Engineer: The target is the flagellar secretion chaperone FliS from Verrucomicrobiae.

Target sequence: MLRSPLQSYKTISLETAPPGQLVLMLFDGAIKFLERAKLGFGIEDPVEMNETVHNNITRAQDIINELNSTLNMDQGGEVAVVLRDLYVYLDNRLFESNIRKELEGVQEVIDRLSTVQAGWSEMLELESAVA

Starting minibinder: MSDEEKLLQRIQEEIENIMKKLKASNNREEVHSLIIWGKFLLKIAKDFAKDDPKNSEIVKKLEEEFNKDADEAIERVKKLEEEEQ

Predicted starting complex, target first:
Amino acid sequence: MLRSPLQSYKTISLETAPPGQLVLMLFDGAIKFLERAKLGFGIEDPVEMNETVHNNITRAQDIINELNSTLNMDQGGEVAVVLRDLYVYLDNRLFESNIRKELEGVQEVIDRLSTVQAGWSEMLELESAVA
Amino acid sequence: MSDEEKLLQRIQEEIENIMKKLKASNNREEVHSLIIWGKFLLKIAKDFAKDDPKNSEIVKKLEEEFNKDADEAIERVKKLEEEEQ
């Protein structure tokens, strides 16, 4: 039996925020770092450009890895496996973009994360409306 | 097959699995959860399929089938609850 969206992720013991809302904040954070990486591609000094792009992509990857590592594979069902595969895909895409210093991969990941974030928010609203 | 196409295929397969469960379920909470997850996965599938007309058509048909299965599951649960009264 599928569980609620809140059961797709393990309880995170950092703050009192609900798990669903914490996931939304993580999506938002990763997107913001990637938007900063996008601005970094416009930096004229090559050393500063490479450092800014690298640091912001890496911070976004850290958040994606946190999302991946907190998935409840035991109770999240097959949807948790899909989310894991998605996060692996996004991480690999960012790795390639960082090595090649190519904006296109960063923009793709921003678009994908934005879609996932919107879907997650909609799910939380639907679950809340019936509860 | 590209990594993107493999991921889209995985998402489609899970949506089909959800539809199979919807057809078999008489539990209101399970049907509700299946519908919520199916809608979520469909949103992601449409995003991954949007630039390929063939994949977009496949996902569109899948969404139509999902919506039909969801409506039938909702109606089935309503009828069973009425019979218990």

All structures and changes in binding here are predicted, not measured.

How does the variant with binder mutations Glu4 to Gly and Phe40 to Asp fare against the starting design?

Analyst: It is predicted to fare far worse, so the start remains the running best. The binder's Phe40, on its second helix, lies against target Leu83, Val116, Gly119, Trp120 and Met123, while Glu4, on its first, forms a salt bridge with target Arg112. The variant has no reliable placement. Burying a charge in that greasy patch is probably costly, though glycine may also loosen the first helix.

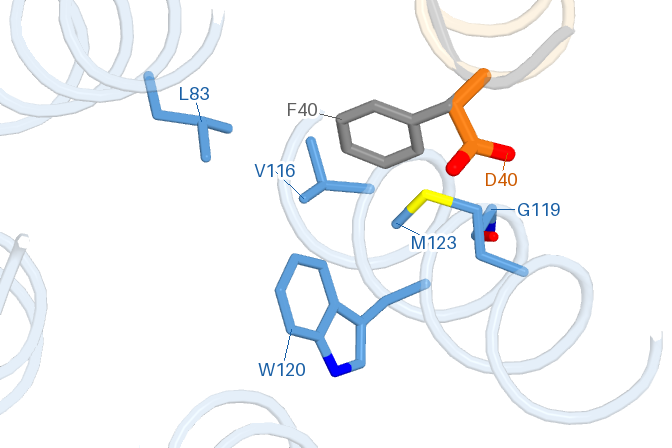
Binder Phe40 to Asp, overlaid on the earlier pose by target Leu83, Val116, Trp120 and Met123, with the old side chain gray, the new orange and target residues blue. Dashes in these pictures mark polar contacts in a single prediction; the discussion ignores those that don't recur across predictions.

Engineer: After Glu14 to Asp and Phe40 to Met in the binder, does binding go down?

Analyst: Yes, predicted binding drops steeply, again without a trustworthy pose. Methionine is hydrophobic but lacks the flat, rigid ring. Aspartate shortens a first-helix side chain that rests on target Glu78 and Val82, and keeps its negative charge. Either could be responsible.

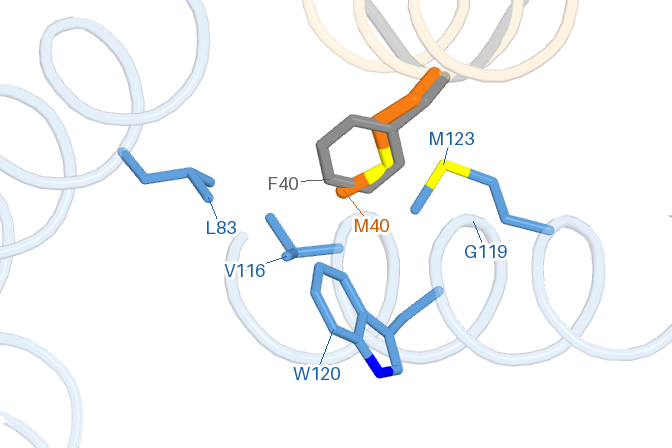
Binder Phe40 to Met, with target Leu83, Val116, Gly119, Trp120 and Met123.

Engineer: Would binder Asp3 to Leu with Ile36 to Thr count as affinity-maturing?

Analyst: No, the pair sharply erodes predicted affinity, and the complex becomes uncertain. Asp3 touches target Tyr89, and Ile36 sits against target Met123, Leu126 and Glu127. A smaller, more polar threonine may cover that surface poorly, but its effect can't be separated from the leucine's.

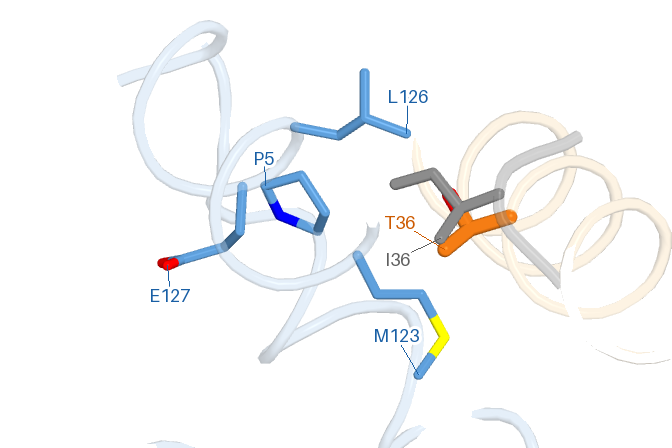
Binder Ile36 to Thr, with target Pro5, Met123, Leu126 and Glu127.

Engineer: How does the binder fare with Glu14 to Arg and His32 to Gln?

Analyst: Far better in the prediction, and this becomes the running best. Glu14 sat near the like charge of target Glu78. Arg14 makes a salt bridge there and lies along target Val81 and Val82. Binder Ile11 also gains contact with Val82, and binder Ile18 with Glu78. Gln32 only grazes target Val130, which the histidine rested on. The charge reversal is a tempting explanation, but the mutations arrive together.

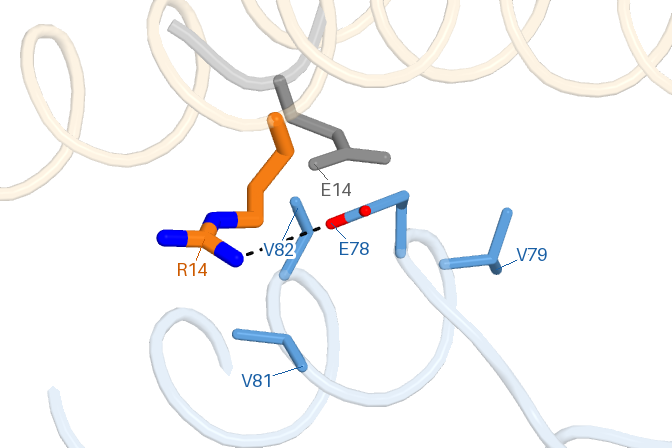
Binder Glu14 to Arg, with target Glu78, Val79, Val81 and Val82.

Engineer: Does binding fall after binder Ile11 to Leu and Phe48 to Tyr?

Analyst: Yes, it is predicted to fall a long way. Leu11 still meets target Val82. Phe48 lay against target Leu86, Tyr89 and Arg112, and the tyrosine loses Tyr89. Binder Leu7 also leaves target Leu86, and binder Lys21 loses its salt bridge to target Glu78. The added hydroxyl or the shifted branching may unsettle both helices.

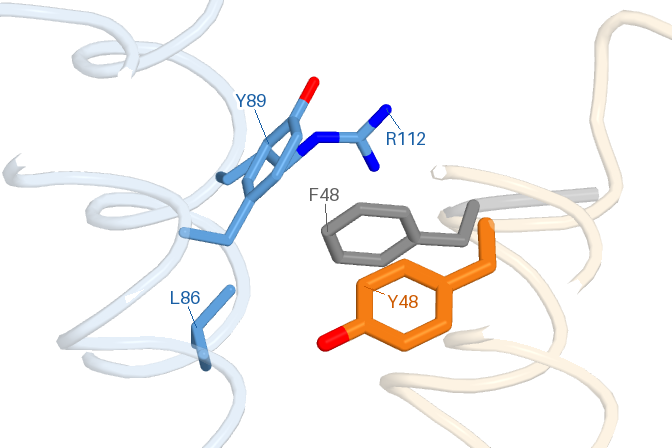
Binder Phe48 to Tyr, with target Leu86, Tyr89 and Arg112.

Engineer: Do Asn27 to Glu and Ser33 to Arg mature the binder's affinity?

Analyst: Yes, predicted affinity improves, and both carry forward. Loop position 27 has no stable target contact before or after. Ser33 has none in the running best, whereas the longer arginine reaches Arg3 and Ser4 near the target's N-terminus. That reach may help, though an indirect effect of Glu27 is possible.

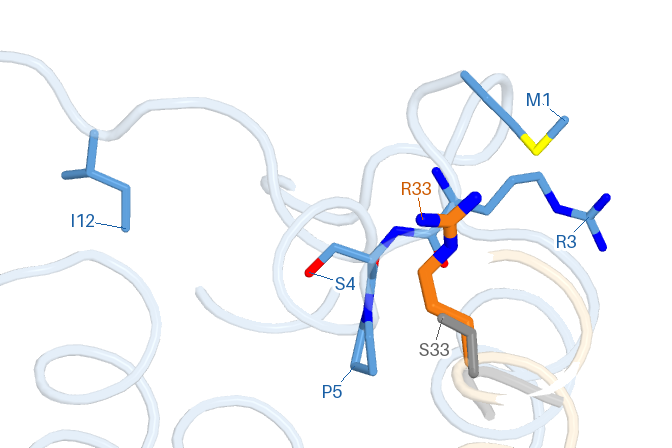
Binder Ser33 to Arg, with target Met1, Arg3, Ser4, Pro5 and Ile12.

Engineer: How does binder Arg14 to Met with Leu41 to Lys compare with the running best?

Analyst: It is predicted to fare much worse, with no dependable pose. Methionine cannot keep the salt bridge to target Glu78. Leu41, on the second helix, sits against target Glu78, Val79 and Val82, so lysine plausibly forces a charge in beside those valines.

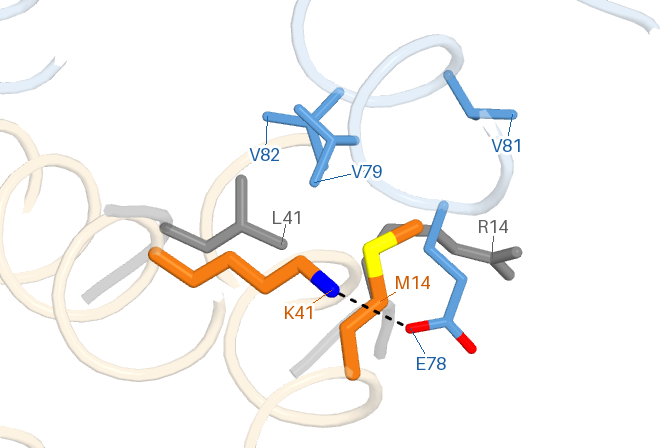
Binder Arg14 to Met and Leu41 to Lys, with target Glu78, Val79, Val81 and Val82.

Engineer: After binder Arg33 to Ser and Phe40 to Trp, does binding weaken?

Analyst: Yes, greatly, according to the prediction. Serine gives up the packing on target Arg3 and Ser4 and only brushes that tail. Trp40 touches the same target residues as the phenylalanine, but binder Leu41 loses target Glu78 and binder Lys43 loses target Ala118. The bigger ring may push its neighbors away, on top of any cost from the reversion.

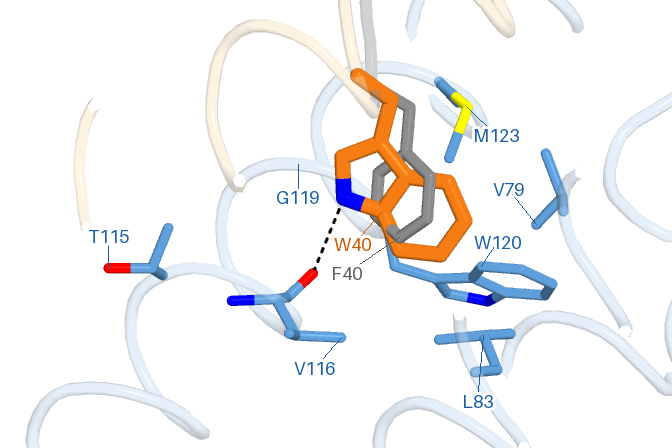
Binder Phe40 to Trp, with target Val79, Leu83, Val116, Gly119, Trp120 and Met123.

Engineer: Are binder Glu4 to Ala, Trp37 to His and Leu41 to Ile affinity-maturing together?

Analyst: Yes, they raise predicted affinity and give the new running best. Ala4 keeps target Tyr89, shedding both the salt bridge to target Arg112 and the like charge near target Glu108. His37 keeps target Val79 but lets go of Arg3, Pro5, Gly76 and Gly77. Ile41 has the same partners as the leucine. These contacts don't readily explain the gain, but they suggest that neither the tryptophan nor that salt bridge is essential.

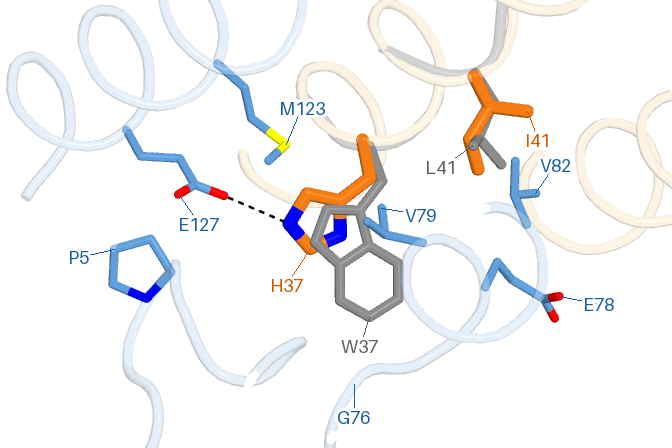
Binder Trp37 to His and Leu41 to Ile, with target Pro5, Gly76, Glu78, Val79 and Val82.

Engineer: How does the binder fare with Lys21 to Glu, Arg33 to His and Phe48 to Leu?

Analyst: About equally in the prediction, so the running best stands. Glu21 turns a salt bridge with target Glu78 into a like-charge pairing, and Leu48 keeps target Arg112 but loses Leu86 and Tyr89. His33 hydrogen-bonds to target Glu127, which Arg33 by now only skims. That bond may offset the losses, or they may matter little.

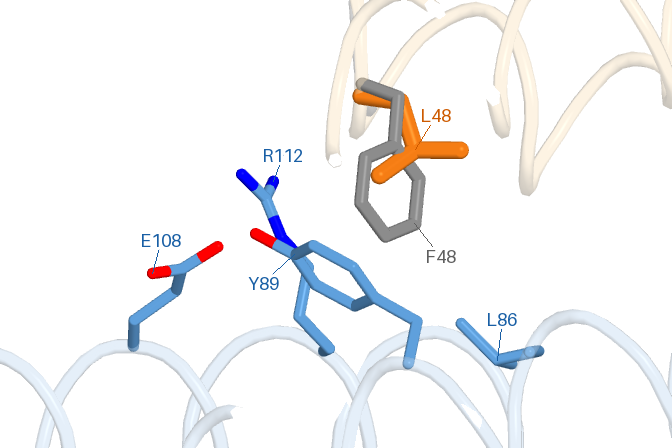
Binder Phe48 to Leu, with target Leu86, Tyr89, Glu108 and Arg112.

Engineer: Does binding go down after binder Arg14 to Ile and Asn17 to Asp?

Analyst: No, predicted binding stays level, and neither is kept. Ile14 loses the salt bridge but still lies against target Glu78, Val81 and Val82. Asp17 loses the asparagine's hydrogen bond and packing with Glu78. These polar links look dispensable, perhaps because they are exposed to water.

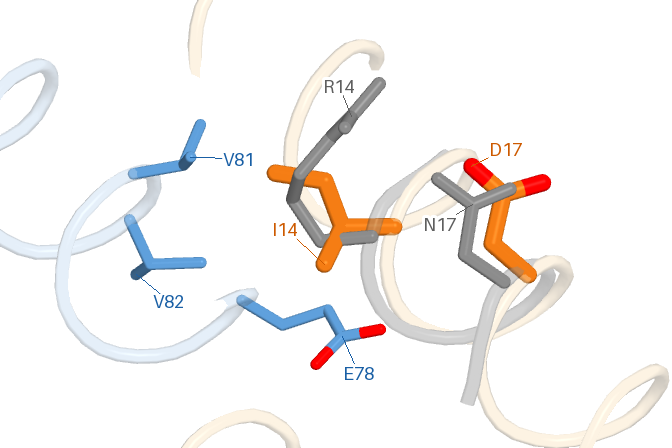
Binder Arg14 to Ile and Asn17 to Asp, with target Glu78, Val81 and Val82.

Engineer: Would Phe40 to Asn with Asp47 to Thr mature the binder's affinity?

Analyst: No, predicted affinity erodes badly. Asn40 retains only target Gly119 from the ring's whole patch, and binder Lys43 comes away from target Thr115, Ala118 and Gly119. Thr47 trades a salt bridge with target Arg112 for a hydrogen bond. The emptied hydrophobic patch seems the likelier cause.

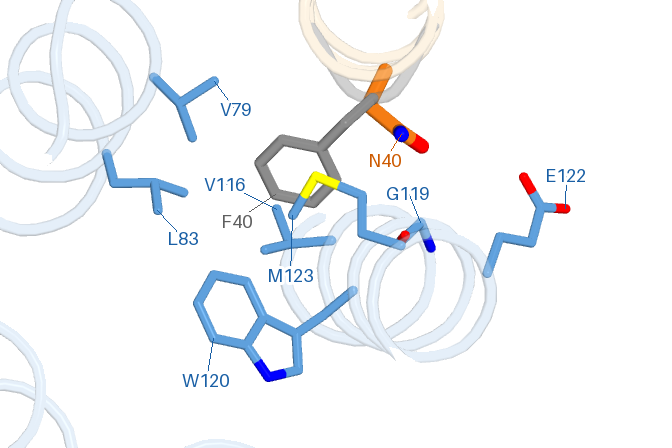
Binder Phe40 to Asn, with target Val79, Leu83, Val116, Gly119, Trp120 and Met123.

Engineer: How does the variant with binder Ile11 to Met and Arg14 to Glu fare?

Analyst: It is predicted to fare about equally and isn't adopted. Met11 keeps target Val82. Glu14 brings back the like charge beside target Glu78, yet preserves the packing there and on Val81 and Val82. Unless methionine compensates, charge at binder position 14 matters little in this design, which cautions against crediting the earlier leap to the salt bridge alone.

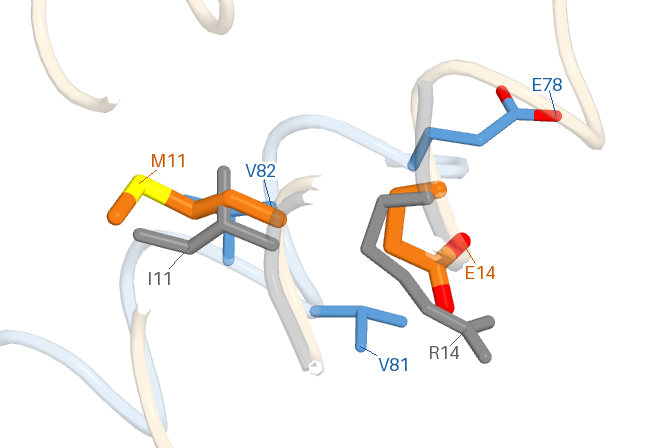
Binder Arg14 to Glu and Ile11 to Met, with target Glu78, Val81 and Val82.

Engineer: After binder Arg14 to Tyr, Ile41 to Glu and Phe48 to Tyr, does binding decline?

Analyst: Yes, it declines in the prediction, so all are dropped. Tyr14 leaves target Glu78 and hydrogen-bonds to target Asp85. Glu41 loses target Val79, and binder Phe40 loses target Val116. Tyr48 keeps the phenylalanine's partners this time. A charge at position 41 is again a suspect, though not an isolated one.

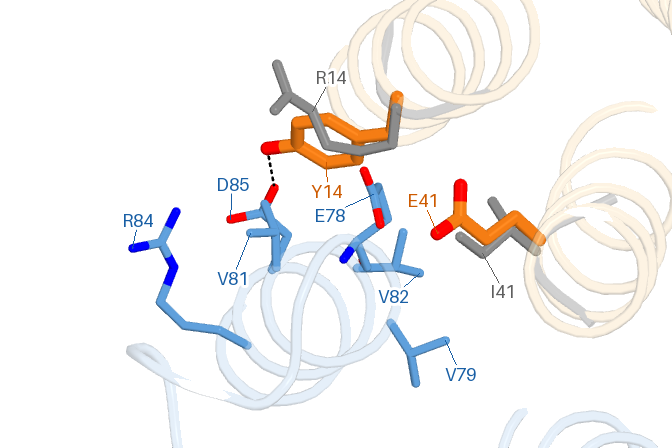
Binder Arg14 to Tyr and Ile41 to Glu, with target Glu78, Val79, Val81, Val82 and Asp85.

Engineer: Would binder Ala4 to Val with Arg10 to His be affinity-maturing?

Analyst: No, predicted affinity stays flat, and the running best is unchanged. Val4 touches target Tyr89 as the alanine did. Arg10 had a salt bridge with target Asp85 but sat near target Arg84, while His10 hardly reaches Asp85. Losing an attraction and a repulsion together may roughly cancel.

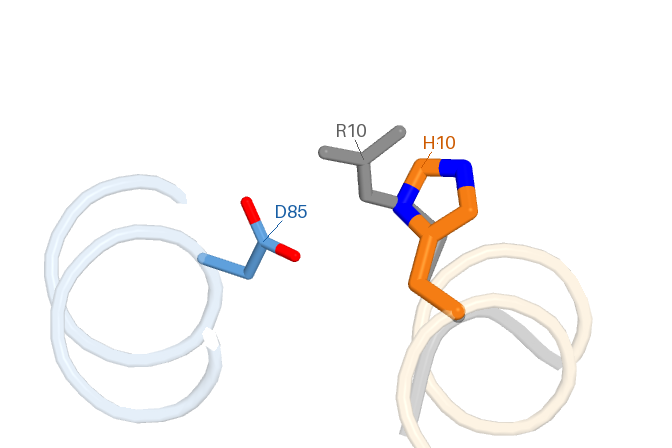
Binder Arg10 to His, with target Asp85.

Engineer: How does the binder fare with Gln9 to Met, Glu29 to Lys and Lys43 to Arg?

Analyst: About equally, by prediction, so these are not kept. Position 9 makes no lasting target contact either way, and Lys29 adds a hydrogen bond to the backbone of target Ala131. Arg43 preserves the lysine's salt bridge to target Glu122 and its packing on Thr115, Ala118 and Gly119, so either long, positive side chain seems to suit.

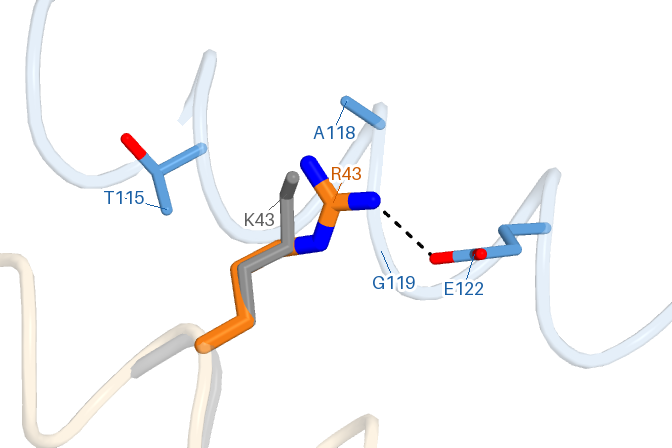
Binder Lys43 to Arg, with target Thr115, Ala118, Gly119 and Glu122.

Engineer: Which design is best overall?

Analyst: The one carrying Glu4 to Ala, Glu14 to Arg, Asn27 to Glu, His32 to Gln, Ser33 to Arg, Trp37 to His and Leu41 to Ile. It is predicted to bind far better than the start, with a confidently modelled interface.

Final sequence: MSDAEKLLQRIQERIENIMKKLKASNEREEVQRLIIHGKFILKIAKDFAKDDPKNSEIVKKLEEEFNKDADEAIERVKKLEEEEQ

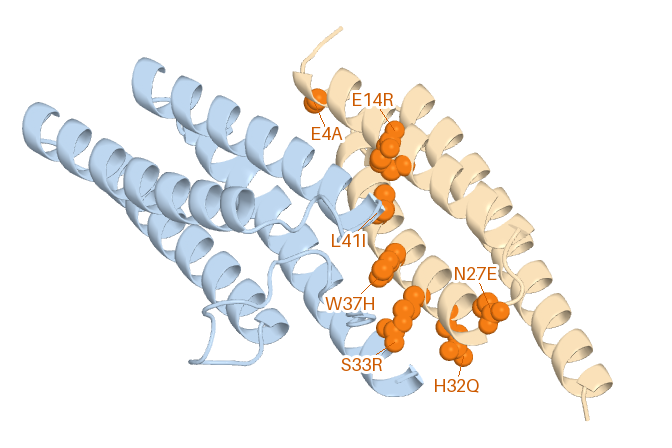
The whole final complex, with the target pale blue, the binder pale orange and side chains that differ from the start as orange spheres.

Engineer: What does this target want from a binder?

Analyst: The predictions favor a hydrophobic center, with binder Phe40 on the patch around target Leu83, Val116, Trp120 and Met123. Every variant replacing it fares far worse, though each carries another mutation. Beside it they favor leucine or isoleucine at binder position 41, against target Val79 and Val82, and keeping Ile36 against target Met123 and Leu126. Binder Leu7 and Phe48 cover target Leu86 and Tyr89, although leucine at 48 appears tolerated.

The edges look more forgiving. Binder position 14 accepts arginine, isoleucine or glutamate packed along target Val81 and Val82, and position 43 takes lysine or arginine near target Glu122. Several exposed salt bridges seem expendable. The predictions argue for avoiding polar or larger replacements at binder position 40 and charges at 41, and for caution with threonine at 36 and tyrosine at 48.